The target was the copper chaperone PCu(A)C from Aquabacterium.

Target sequence: MRRHHIAFSIALGLSFSAHAGSGHSHGDAHAVKALHGGVVSEAKHLTFELVPHTDNVTLHVRDHGQPVRAEGGSARLTLLSGAAKSSLDLRPSGVGQLSAPLQQPIAAGSKVVALVKLPGKSPTQVRFAIK

Starting nanobody (VHH), numbered sequentially along the chain: EVQLVESGGGQVETGGSLRLSCQASGSLSSITFIAWFRQRPGKEREFVATIWIRDSSTTYGSSVKGRFTISRDNAKSTVYLQMNSLKPEDTAVYYCYAVWSGSNSWGQGTQVTVSS

The two are predicted to dock like this:
Amino acid sequence: MRRHHIAFSIALGLSFSAHAGSGHSHGDAHAVKALHGGVVSEAKHLTFELVPHTDNVTLHVRDHGQPVRAEGGSARLTLLSGAAKSSLDLRPSGVGQLSAPLQQPIAAGSKVVALVKLPGKSPTQVRFAIK
Amino acid sequence: EVQLVESGGGQVETGGSLRLSCQASGSLSSITFIAWFRQRPGKEREFVATIWIRDSSTTYGSSVKGRFTISRDNAKSTVYLQMNSLKPEDTAVYYCYAVWSGSNSWGQGTQVTVSS
Repeated sequence: MRRHHIAFSIALGLSFSAHAGSGHSHGDAHAVKALHGGVVSEAKHLTFELVPHTDNVTLHVRDHGQPVRAEGGSARLTLLSGAAKSSLDLRPSGVGQLSAPLQQPIAAGSKVVALVKLPGKSPTQVRFAIK
Repeated sequence: EVQLVESGGGQVETGGSLRLSCQASGSLSSITFIAWFRQRPGKEREFVATIWIRDSSTTYGSSVKGRFTISRDNAKSTVYLQMNSLKPEDTAVYYCYAVWSGSNSWGQGTQVTVSS
């Protein structure tokens, strides 16, 4: 008897394959996953992705997968590492993003609270845990 | 892509002054900010100063505030770091750093040596 079988090819594989393979990502349409290698957090129907580079930090903001208009906006980050607390102001740095230079890298394990102000939206607070 | 070229480094006595230049390959208007970082012997790279291109606002590291001034000349696509009251602790390689939409780049560095 051939393992080919029938039983295997059918239900299980198809179900998962279709879901995974056919997700038909168009590269950046989904707001639930990181698109820039950062930490994702959601608030007020927006998706926020914080990317701590070595020498800058960038916050990406998306609405239903689409970058929002960041021009005219701002964000204040409060950085918590152990007992240490500091703050940093981000400014628009491109479509759907705000950035600032870092005076020192953000340590793994830090907590970040971002207060984000975007034109036409209420101030939004969102939290991140840096991996 | 923005390329950055630093110049103006050299040797100066304690209490002296130097002006560093960072020339960008294109218009500054495409850049979000330009920053100076430095690497002192045996130390990690540290922040010195930033200028935000759109509104010319500036931020300084605590060790240089009051002594260093960052400025720019749009016509020359150049950002300057005026360094006054130099100390031996300011001896370092100084790097220009730019961030623009989706990217960033470093200059190659210029050496500043402050002799006692």

All structures and binding outcomes described here were computed, not measured.

## Trial 1: F33V

The swap F33V, in CDR1, was predicted to reduce affinity greatly. In the starting design, which served as the first baseline, Phe33 lay against target Ala100 and Pro101. With valine, the binder could not be placed reliably, suggesting that this short, branched side chain could not cover the same nonpolar patch.

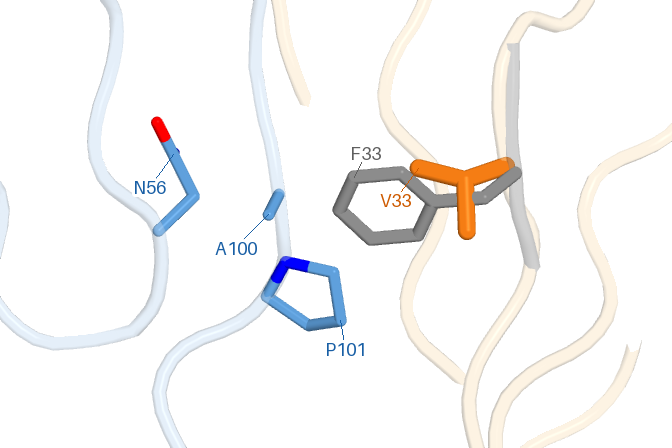
F33V overlaid on the baseline pose near target Asn56, Ala100 and Pro101, with the old side chain gray, the new one orange and target residues blue. Dashes in these pictures mark polar contacts in a single prediction; only those that persist from model to model count as bonds in the text.

## Trial 2: Y97F

The main point about Y97F, in CDR3, was that it strengthened the modelled interaction. Tyr97 had rested on target Asp55 and hydrogen-bonded to target Asn56, whereas phenylalanine simply packed against Asn56. A hydroxyl must shed water to enter an interface, and this one may not have repaid that cost. The variant became the baseline.

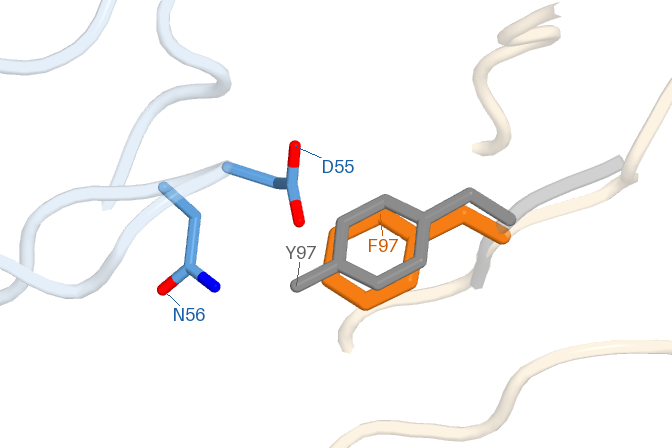
Y97F beside target Asp55 and Asn56.

## Trial 3: T50I and S101I

Set against the baseline, the variant with T50I and S101I was a far weaker predicted binder. Thr50 in CDR2 had contacted target Pro101, while Ser101 in CDR3 had only grazed target Ser93. No dependable complex emerged. Either isoleucine might have crowded its site, but their effects could not be separated.

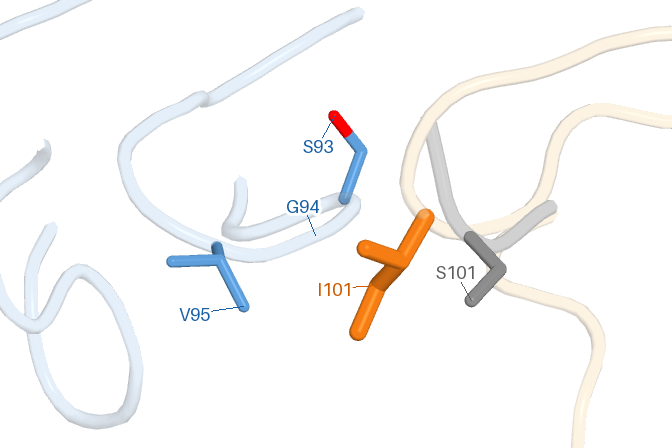
S101I overlaid on the baseline pose near target Ser93, Gly94 and Val95.

## Trial 4: W52L and G102S

Introducing W52L and G102S gave much looser predicted binding. Trp52 in CDR2 had spanned target Arg91, Ala100 and Pro101, and Gly102 in CDR3 had brushed target Ser93 and Gln97. The variant had no well-defined binding position. Losing the broad ring was one plausible cause, and adding a side chain at the glycine was another.

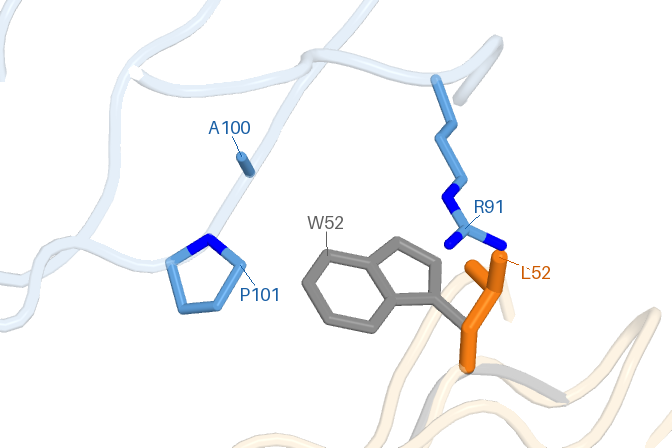
W52L overlaid on the baseline pose near target Arg91, Ala100 and Pro101.

## Trial 5: W52L and G102N

The variant pairing W52L with G102N was expected to bind far more weakly than the baseline. It again lacked the ring that had covered target Arg91, Ala100 and Pro101, and its placement was again uncertain. Asparagine in place of serine at binder position 102 brought no rescue, leaving both swaps under suspicion.

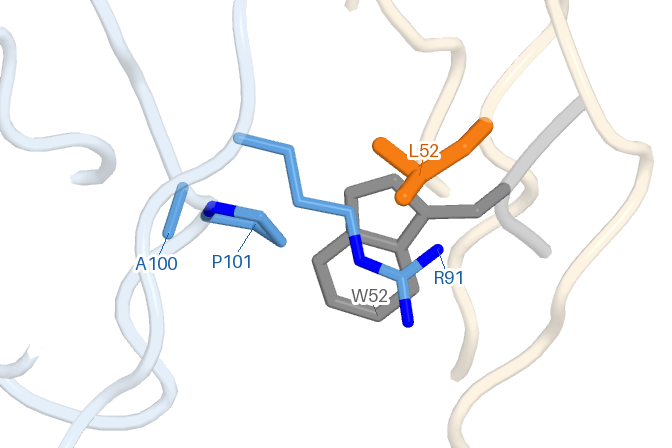
W52L with target Arg91, Ala100 and Pro101.

## Trial 6: G102L

On its own, G102L was classed as strongly affinity-reducing in the prediction. Gly102 had made only glancing contact with target Ser93 and Gln97, yet leucine left no credible complex even with binder Trp52 intact. Glycine takes little room and permits unusual backbone angles, and CDR3 may have needed either property.

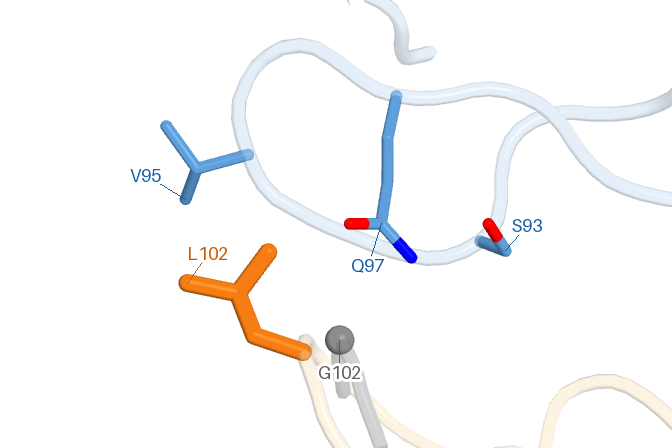
G102L near target Ser93, Val95 and Gln97.

## Trial 7: W100Y

The CDR3 swap W100Y left the predicted interaction essentially unchanged. Tryptophan and tyrosine each only skimmed target Ser93, consistent with a peripheral position that accepted either ring. The baseline kept Trp100.

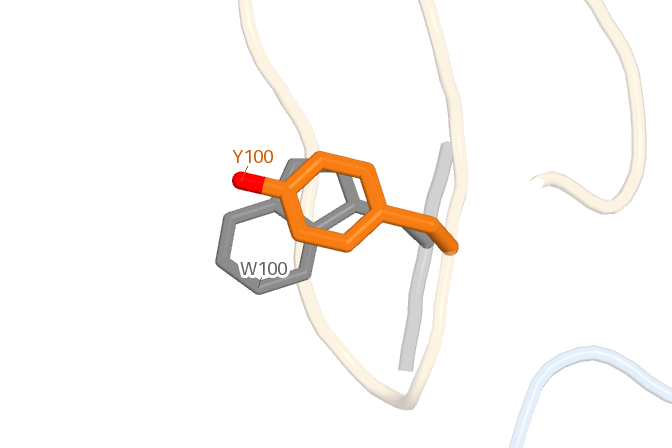
W100Y, with no target residue close enough to be drawn.

## Trial 8: N104D

Compared with the baseline, the N104D variant was modelled as a much weaker binder. Asn104 in CDR3 had lightly touched target Asn56, and with aspartate no reliable arrangement was found. So slight a contact did not explain the loss. As the two side chains are similar in size, the added charge or the missing hydrogen-bond donor may have mattered.

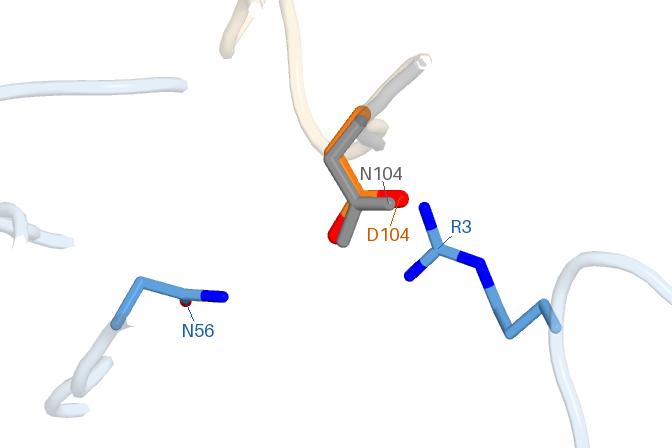
N104D near target Arg3 and Asn56.

## Trial 9: F33M and V99K

With F33M and V99K introduced, computed binding became far looser. Binder Phe33 had covered target Ser99, Ala100 and Pro101, while Val99 in CDR3 had just reached target Ser93 and Ser99. The variant could not be positioned with confidence. This fitted the need for a ring suggested by trial 1, although a charged lysine in a confined space could equally have been responsible.

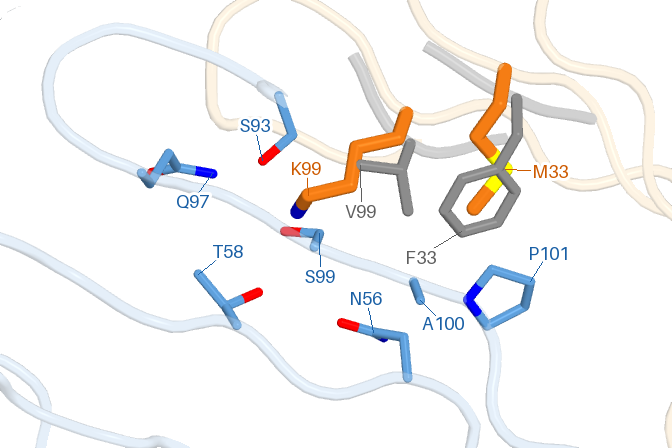
F33M and V99K among target residues including Asn56, Ser93, Ser99, Ala100 and Pro101.

## Trial 10: R54E and W100Y

The variant carrying R54E and W100Y was expected to bind far more tightly than the baseline. Arg54 in CDR2 had formed a salt bridge with target Glu71; glutamate gave this up and sat at the edge of target Arg91. Binder Tyr100 grazed target Ser93, as tryptophan had, and binder Thr32 gained a hydrogen bond to the backbone of target Pro92.

Since W100Y alone had been neutral on the same baseline, R54E was the likelier source of the gain. A negative charge may have suited the surroundings of Arg91 and let the loops settle differently. Both swaps were carried forward.

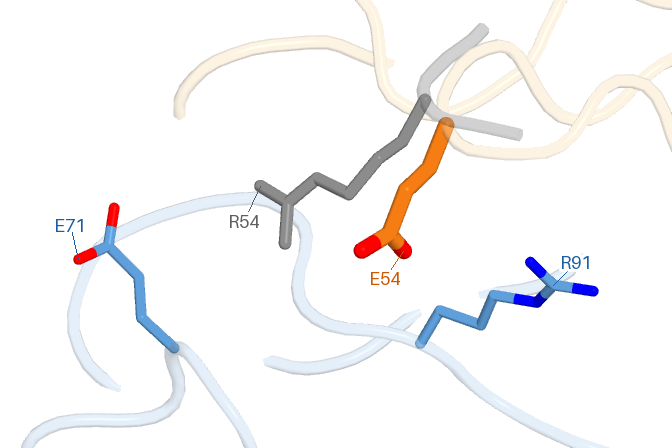
R54E with target Glu71 and Arg91.

## Trial 11: D55E and Y100F

The prediction classed the combination of D55E and Y100F as sharply affinity-reducing. Binder Asp55, in CDR2, had made a salt bridge with target Arg91, and the longer glutamate kept it while also packing against that residue. Binder Phe100, like tyrosine, scarcely met target Ser93. These contacts did not account for the decline, and neither swap could be singled out.

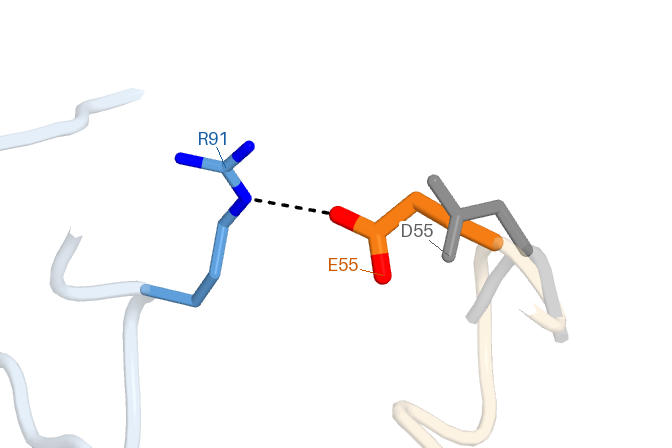
Binder D55E beside target Arg91, with the old binder overlaid on the new pose.

## Trial 12: T32L and T50Y

Together, T32L and T50Y greatly weakened the modelled interaction. Thr32 in CDR1 had hydrogen-bonded to the backbone of target Pro92 and leaned on target Ser93, while binder Thr50 had met target Pro101. No trustworthy complex remained. Leucine has no side-chain hydrogen-bonding group and tyrosine is much bulkier than threonine, so either could have spoiled the fit.

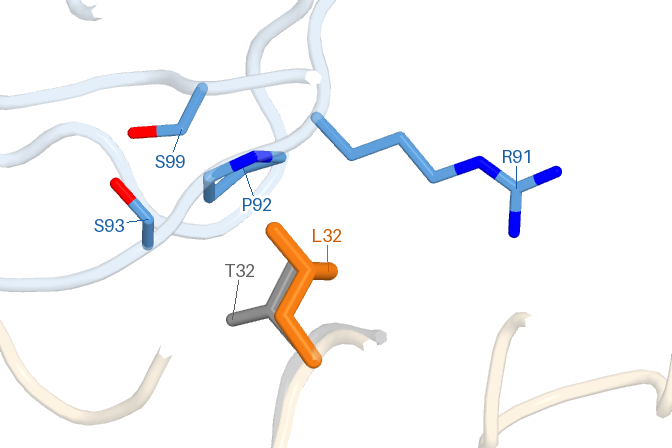
T32L near target Arg91, Pro92, Ser93 and Ser99.

## Trial 13: T59S and V99I

Set against the baseline, the variant with T59S and V99I was a stronger predicted binder. Position 59 in CDR2 stayed in marginal contact with target Gln103. Where binder Val99 had only brushed target Ser93 and Ser99, isoleucine packed against target Asn56 and Ser99. Its extra carbon plausibly filled a gap, although neither swap was tested alone. Both entered the baseline.

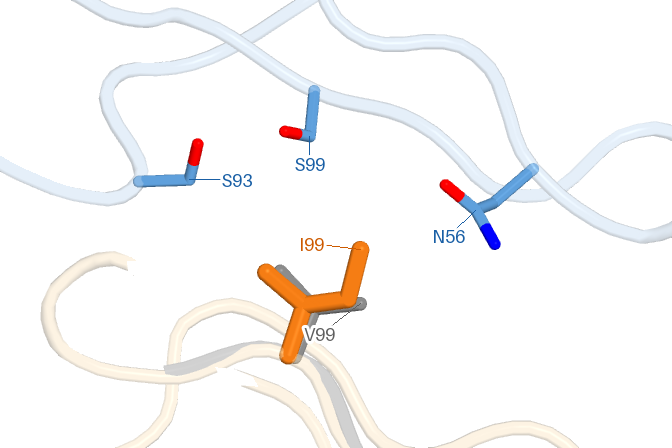
V99I near target Asn56, Ser93 and Ser99, with the old binder overlaid on the new pose.

## Trial 14: G102F

Introducing G102F led to much looser computed binding. In this baseline, the backbone of binder Gly102 had hydrogen-bonded to that of target Ser93. Phenylalanine reached target Val95, but the hydrogen bond disappeared, as did the packing of binder Ile99 against target Ser99. The new hydrophobic contact apparently came at the expense of the close fit of CDR3.

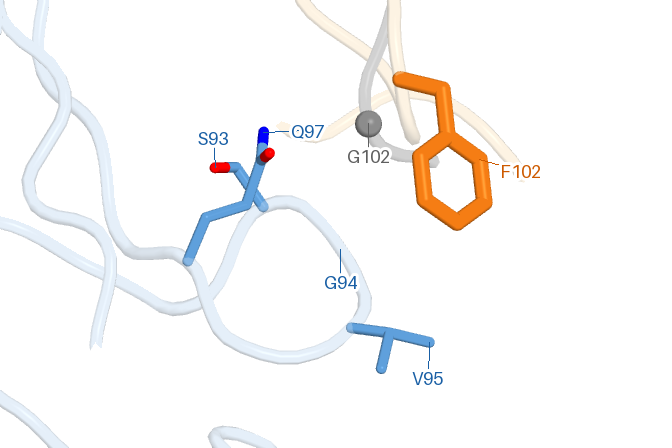
G102F with target Ser93, Gly94, Val95 and Gln97.

## Trial 15: E54S and I99V

The variant with E54S and I99V was expected to bind more weakly than the baseline. Binder Ser54 still grazed target Arg91 but offered no complementary charge. Returning to valine at binder position 99 reduced the packing to faint contacts with target Asn56, Ser93 and Ser99. The result agreed with the interpretations of trials 10 and 13 without isolating either position.

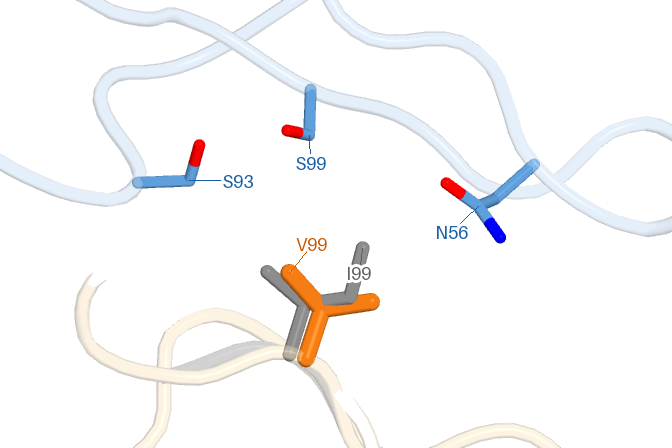
I99V near target Asn56, Ser93 and Ser99.

## Trial 16: W52F

The swap W52F was predicted to be roughly affinity-neutral. Like tryptophan, phenylalanine lay against target Arg91, Ala100 and Pro101, and binder Thr32 gained a contact with Arg91. A smaller aromatic ring therefore seemed sufficient, but it brought no clear advantage and the baseline kept Trp52.

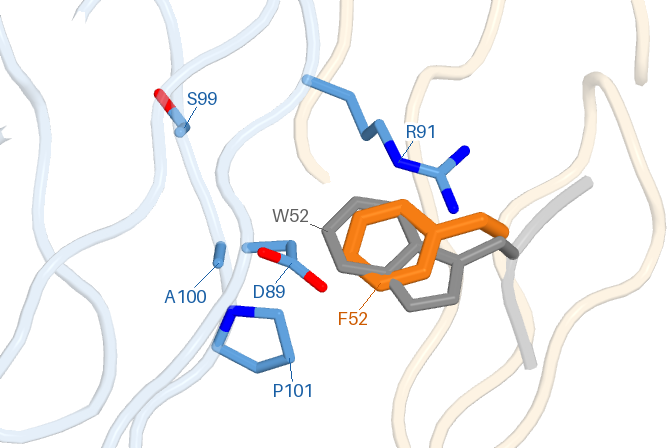
W52F with target Asp89, Arg91, Ser99, Ala100 and Pro101.

## What the predictions favored

The best design combined R54E, T59S, Y97F, V99I and W100Y. It had a confidently modelled interface and was predicted to bind far more tightly than the starting nanobody.

Final sequence: EVQLVESGGGQVETGGSLRLSCQASGSLSSITFIAWFRQRPGKEREFVATIWIEDSSTSYGSSVKGRFTISRDNAKSTVYLQMNSLKPEDTAVYYCFAIYSGSNSWGQGTQVTVSS

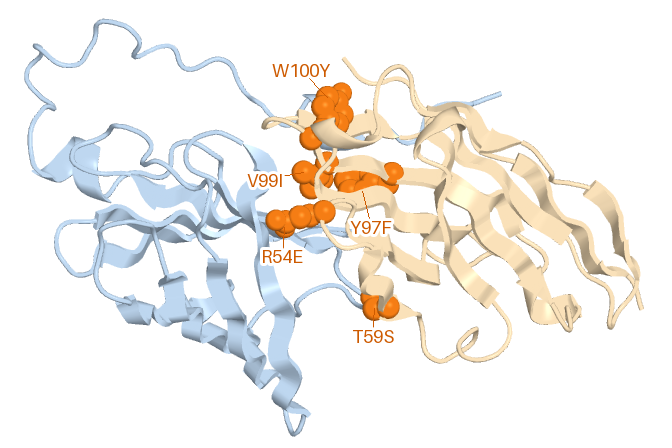
The whole final complex, with the target pale blue, the binder pale orange and the side chains that differ from the start as orange spheres.

The predictions favored aromatic cover over target Ala100 and Pro101, supplied by binder Phe33 and by tryptophan or phenylalanine at position 52, with a compact Thr50 alongside. Around target Arg91, they favored the acidic binder residues Glu54 and Asp55, with Ser57 adding a hydrogen bond. Near target Asn56 and Ser99, the preferred binder side chains were nonpolar: Phe97 and, less certainly, Ile99. Binder Thr32 and Gly102 provided hydrogen bonds to the target backbone at Pro92 and Ser93.

The framework contacts were never varied. Binder Phe37 and Trp106 rested on target Asp55, binder Arg45 formed a salt bridge with it, and binder Phe47 lay along target Pro101 to Gln103.

The clearest binder changes to avoid were a bulky side chain at position 102, valine at 33 and aspartate at 104, and the predictions also pointed away from arginine at 54. Larger residues at 50, leucine at 32 or 52, lysine at 99, and D55E with Y100F were disfavored only in paired swaps, so the case against each was less certain.